The target was DNA-directed RNA polymerases I, II, and III subunit RPABC3, from Ochrophyta.

Target sequence: MATATSARVTLFEDIFEITHLNPEGKKFDLVNRLSATGTTFECDLLLDYNCQIYSLLEGEKMTLVLASTLNLDGTPDDHTSYNPATSHNNELTLADNYEYVMHGRVFDVSYKKDGVVVIAISFGGLLCRLTGDQRHLSSVLPDMRLYVLIKKD

Starting minibinder sequence: SSAVERTRMVIESKKLDPLDKLFAIARIIRENPLSEKEKEEIKKLLREFHEEVKDEHPQLKDDFEILLEKL

Backbone model:
């Protein structure tokens, strides 16, 4: 039975300014690592992305969203099966509003002193690390499956 | 200990790829109170596992470091 209460689709959203590309050198030909700072919540972001298919440059701003589902009506994913590609025959999804999308799983959530949380998400081995105030990141939980969605601002 | 033995069993599994193993180990660490001895034993297992897979899965270096720092 579907829940009567709306599910929270957007777990986190901000506009990030990209500060560095590959600050320790490029480790893999098809992957860039960026660092960025959020403009609203001042979170620090480290993100691996496939630079073969998507171009980002230092100084650019990008909207980054973490979402629990791609369904525009906010309905959650099935706990027993997860395959967004087979459930969307000709229907629009949240991904249609973004330029770059990855599906992943929260690897670690570490609470530090002073209310800071460090969240590590793996997108098939590509790292996303968010560091910021736990009050803005509390919807991101260990083992949670989610999407990162990106578009240039 | 049970946590250490379960970690070893995960690493030795032939059904899981290395990233799935790391997620399983992360869960073991998260769900079990660990003594300092158990932490050191799991660190040793993780370092050995990393050495085994690092050439074929270099992208997992950060995942290993995250777990080692958490312990």

Nothing here rests on binding measurements; every structure and every effect is a prediction.

The first variant, A26E, was strongly disfavored by the calculation. Ala26, on the binder's second helix, had rested against the target's Phe107. Glutamate still reached that ring but brought a negative charge close to the target's Asp108, probably repelling it. The binder's Lys70 also lost its packing against Asp108 and its hydrogen bond to the target's Ser110.

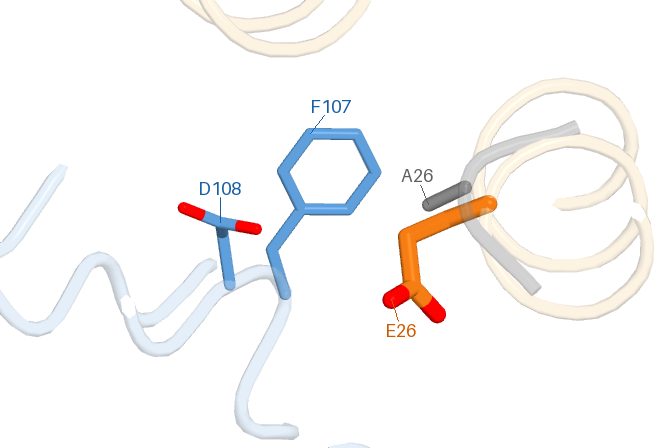
A26E, with the old side chain in gray, the new one in orange, and target residues Phe107 and Asp108 in blue. In every panel, a dashed line is a polar contact in that particular model; some don't hold up in repeat predictions, and the text doesn't count them.

K44Q came out behind the starting design in the prediction. Neither lysine nor glutamine at this position on the third helix kept a stable contact with the target, so the interface offered no explanation.

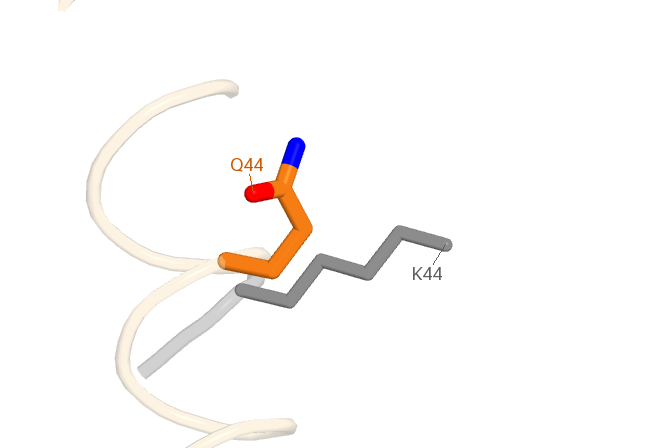
K44Q, with no target residue near enough to draw.

With D17S, predicted affinity rose, and this variant became the current lead. Position 17 lay in a binder loop and made no lasting contact with the target before or after. Serine may have suited the loop better, but the contacts did not account for the gain.

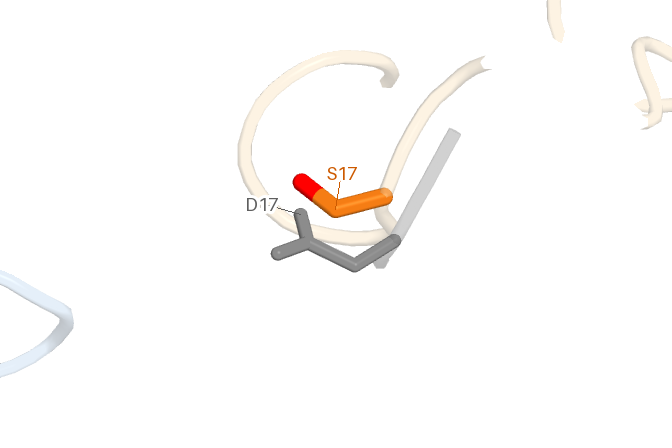
D17S, with no target residue in drawing range.

R30M was predicted to impair binding severely. In the current lead, Arg30 on the second helix lay against the target's Pro142, and in the starting design it had also formed a salt bridge with neighboring Asp143. The methionine variant could not be placed reliably on the target, suggesting that a long side chain without the charge was not enough.

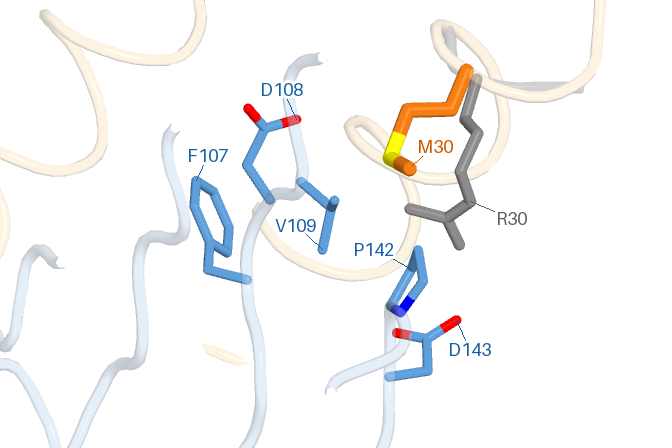
R30M superimposed on the earlier design's pose, near target residues Phe107, Pro142 and Asp143.

The charge reversal E52K was predicted to be neutral and was not kept. Both side chains at this third-helix position stayed out of regular contact with the target, consistent with a site where charge mattered little.

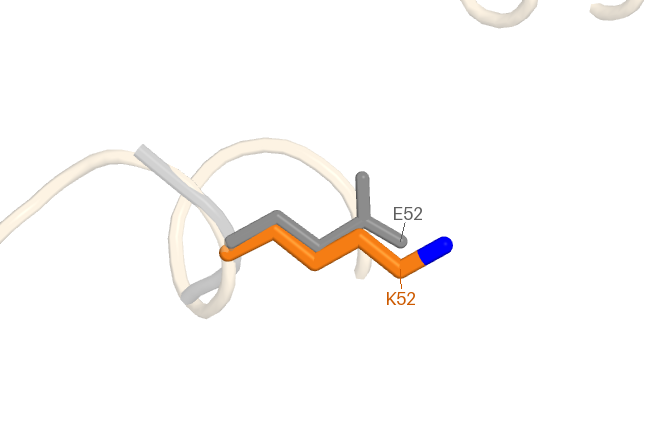
E52K, with no target residue close enough to show.

Predicted affinity fell sharply with K70E. Lys70, on the binder's fourth helix, had lain along the target's Asp108, forming a salt bridge with it and a hydrogen bond with nearby Ser110. The variant had no dependable binding mode, plausibly because an acid now faced an acid.

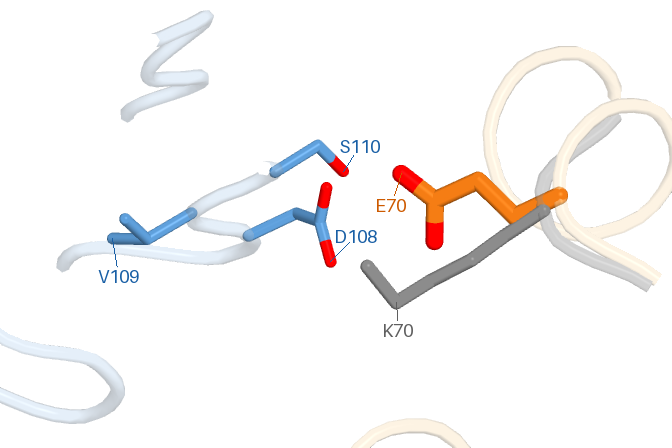
K70E overlaid on the earlier pose, with target residues Asp108, Val109 and Ser110.

D62K came out far behind in the prediction. Asp62 on the fourth helix had formed salt bridges with the target's Lys27 and Arg33 and touched its Leu127, although it also sat near the target's acidic Asp48. With lysine the complex became uncertain. The two basic neighbors probably mattered more than the acidic one.

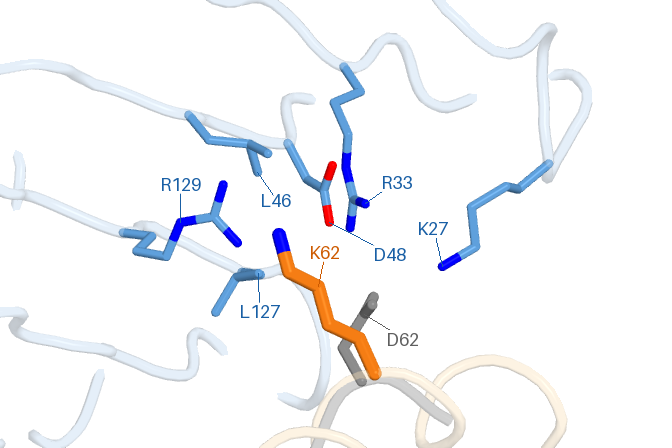
D62K placed on the earlier pose, among target residues including Lys27, Arg33, Asp48 and Leu127.

F23Y was predicted to be highly deleterious. Phe23 on the second helix had nestled against the target's Arg105, Val106, Phe107 and Ser122. Tyrosine kept all of these and added a hydrogen bond to the Arg105 backbone, so the contacts alone did not explain the loss. Burying a hydroxyl may have cost more than the new bond returned.

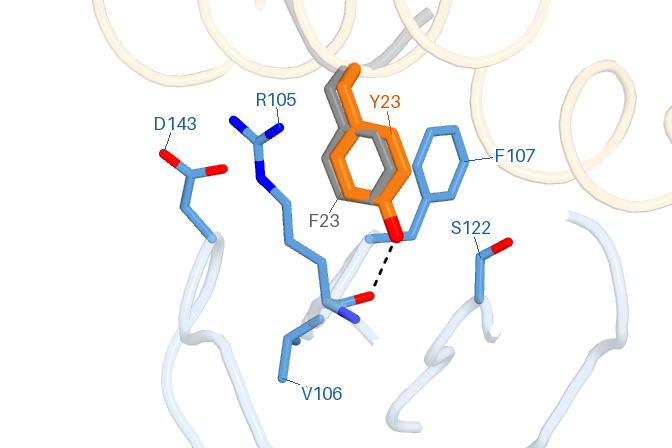
F23Y beside target residues Arg105, Val106, Phe107 and Ser122.

The calculation heavily disfavored L67V. Leu67 on the fourth helix had been one of several binder side chains surrounding the target's Phe107, and with valine no trustworthy arrangement emerged. Being shorter and beta-branched, valine may have fallen short of the ring or weakened the helix.

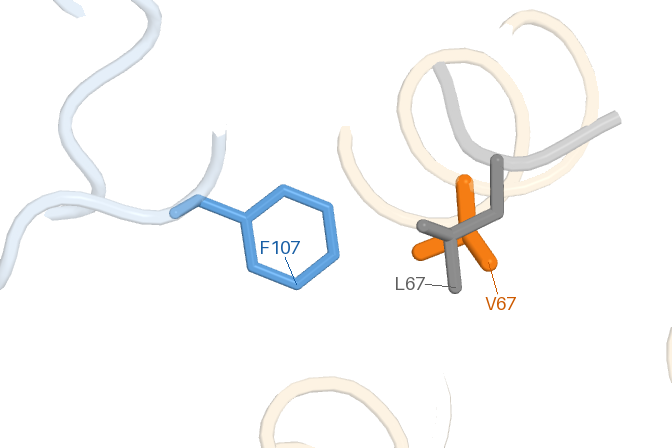
L67V superimposed on the earlier pose, with the target's Phe107.

For D62Y, predicted affinity dropped steeply. Tyrosine preserved the contact with the target's Leu127 and removed the like charge near Asp48, but gave up the salt bridges to the target's Lys27 and Arg33. Together with D62K, this pointed to the carboxylate as the valuable feature.

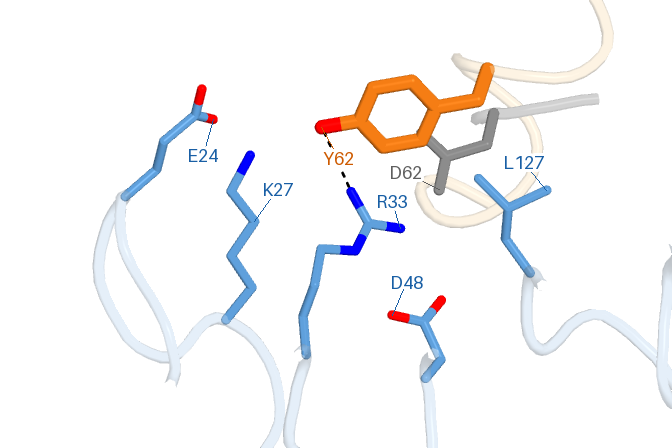
D62Y with target residues Lys27, Arg33, Asp48 and Leu127.

F23I fell far behind the current lead in the prediction. The phenyl ring's contacts with the target's Arg105, Val106, Phe107 and Ser122 gave way to an ill-defined complex. Hydrophobicity alone apparently could not replace a flat ring against these strands.

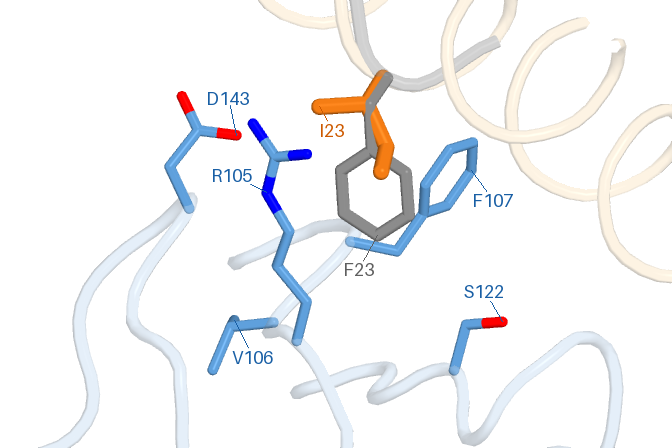
F23I overlaid on the earlier pose, near target residues Arg105, Val106, Phe107 and Ser122.

F23W was also predicted to impair binding greatly. Tryptophan offered an aromatic surface for the same patch, yet the variant could not be positioned with confidence. Since tyrosine and isoleucine had fared badly too, the site seemed to need both the size and the nonpolar ring of phenylalanine.

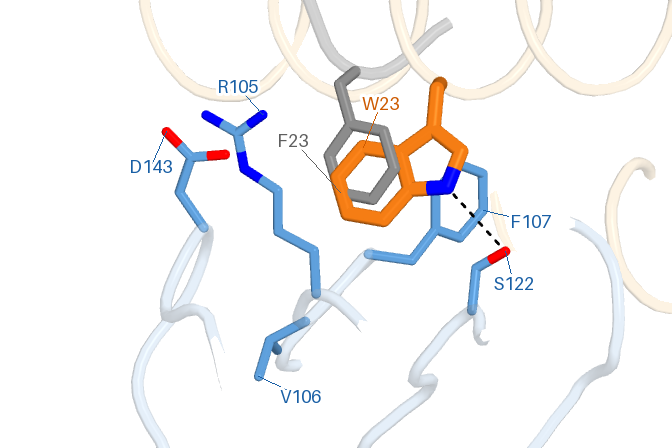
F23W with target residues Arg105, Val106, Phe107, Ser122 and Asp143.

Q59L was predicted to be beneficial, and it joined D17S in the current lead. Gln59 on the fourth helix had leaned on Phe28 and Gly125 in the target's loops. Leucine retained both and also reached the target's Leu126. A hydrocarbon side chain presumably matched this largely nonpolar corner better than an amide did.

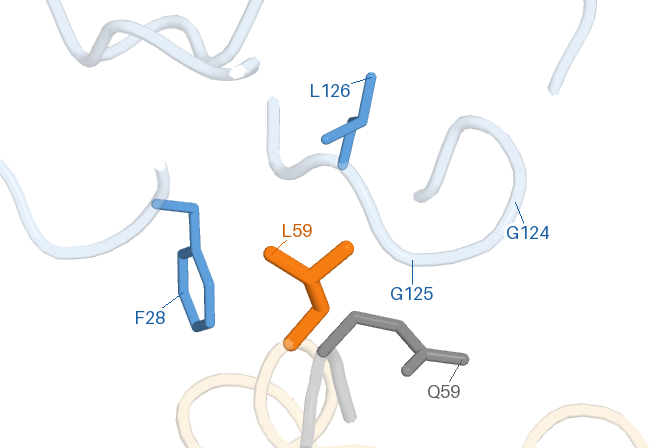
Q59L beside target residues Phe28, Gly124, Gly125 and Leu126.

K44Q, repeated on this new background, left predicted affinity essentially unchanged and was not adopted. Again neither residue engaged the target consistently, and the contacts did not reveal why the earlier penalty had disappeared.

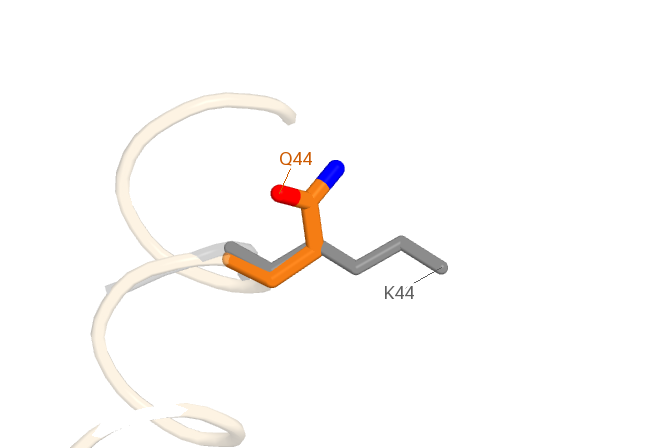
K44Q, with no target residue near enough to appear.

K70S was strongly disfavored by the calculation. Serine lost the lysine's packing and salt bridge with the target's Asp108, along with the hydrogen bond to the target's Ser110, and made no stable contact of its own. Because serine is uncharged, this suggested that losing the lysine was costly even without the repulsion expected from glutamate.

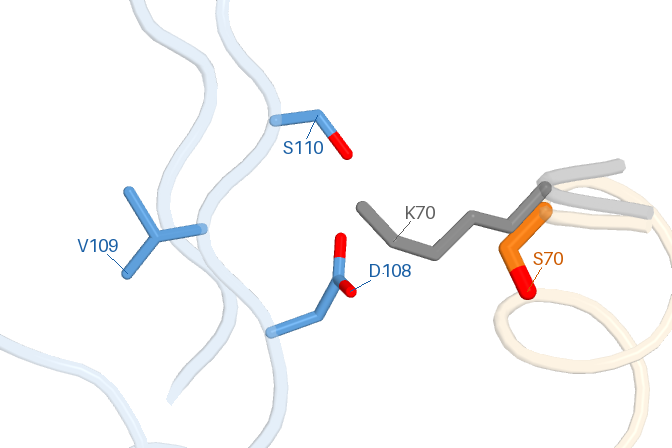
K70S with target residues Asp108, Val109 and Ser110.

R30L was predicted to be severely deleterious. In the current lead, Arg30 both touched the target's Pro142 and formed a salt bridge with its Asp143, whereas the leucine variant found no convincing placement. As with methionine, the likely problem was a nonpolar side chain where the target presented a charge.

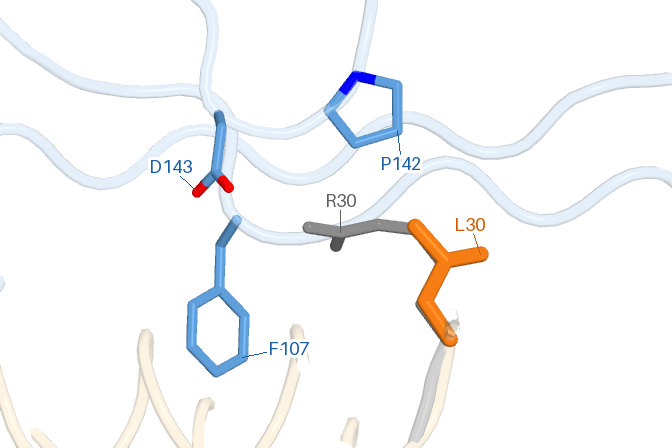
R30L set on the earlier pose, with target residues Phe107, Pro142 and Asp143.

When F23I was made again, now alongside Leu59, predicted affinity once more fell a long way. The ring that had covered the target's Arg105 to Phe107 and Ser122 was gone, and the binding mode was again unresolved. The gain at position 59 evidently could not compensate.

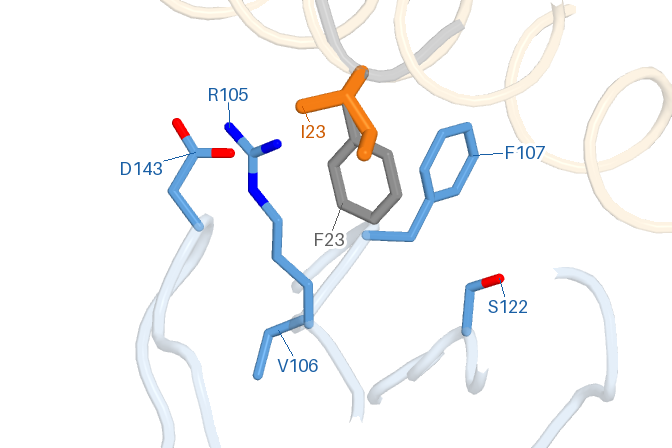
F23I superimposed on the earlier pose, beside target residues Arg105, Val106, Phe107 and Ser122.

P58R came out about level in the prediction, so proline stayed. Both residues, early in the fourth helix, rested on the target's Phe28. Arginine found no charged partner and seemed simply to trade one contact with the ring for another.

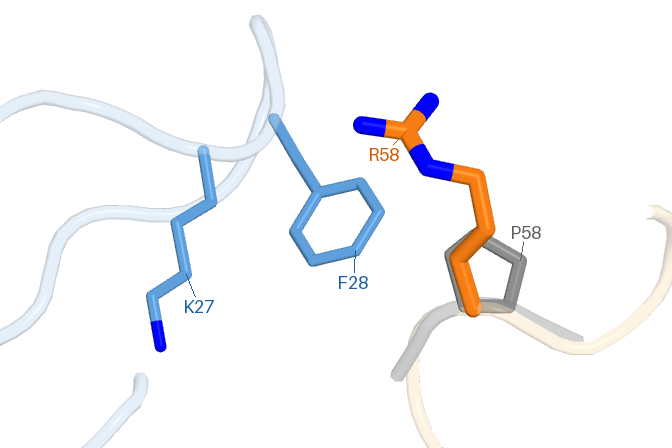
P58R with target residues Lys27 and Phe28.

D63F was predicted to improve binding and was carried into the current lead. Asp63 on the fourth helix had touched only the target's Phe107. Phenylalanine kept that contact and extended to the target's Ser122, Gly125 and Leu127. The ring probably filled spare room on a mostly nonpolar surface, and may also have avoided the cost of partly burying a charge.

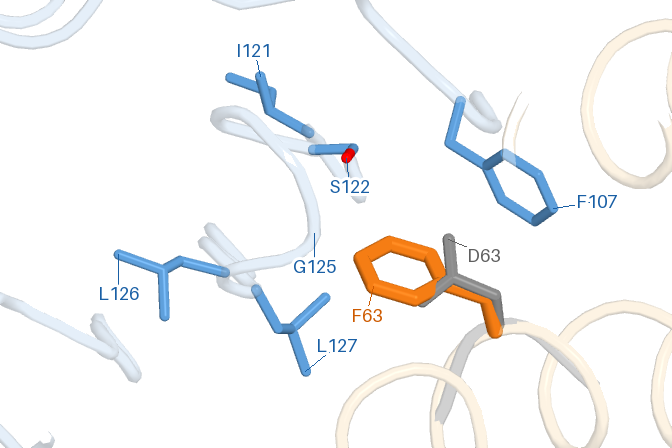
D63F among target residues including Phe107, Ser122, Gly125 and Leu127.

The best design overall combined D17S, Q59L and D63F. It came out far ahead of the starting design in the prediction, with a confidently modelled interface.

Final sequence: SSAVERTRMVIESKKLSPLDKLFAIARIIRENPLSEKEKEEIKKLLREFHEEVKDEHPLLKDFFEILLEKL

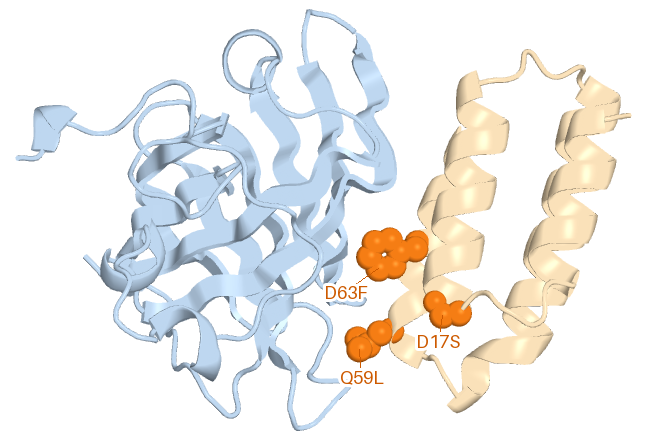
The whole final complex, with the target in pale blue, the binder in pale orange, and the side chains changed by D17S, Q59L and D63F as orange spheres.

Taken together, the predictions favored a binder that enclosed the target's Phe107 in nonpolar side chains: Leu22, Phe23 and Ala26 from the second helix, and Phe63, Ile66 and Leu67 from the fourth. Fit appeared to matter, since phenylalanine beat every alternative tried at 23 and valine could not replace leucine at 67. The calculation also favored extending this nonpolar surface toward the target's Phe28 and Gly125 to Leu127, with leucine at binder position 59 and phenylalanine at 63. Position 58 accepted proline or arginine, and outside the interface serine was preferred to aspartate at 17.

Around that core, the predictions favored complementary charges: the binder's Arg30 for the target's Asp143, its Asp62 for the target's Arg33 and sometimes Lys27, and its Lys70 for the target's Asp108, with a hydrogen bond to Ser110. The changes to avoid, on this computed evidence, were removing or reversing those charges, placing an acid at binder position 26 near the target's Asp108, shortening the binder's Leu67, and altering the ring of its Phe23.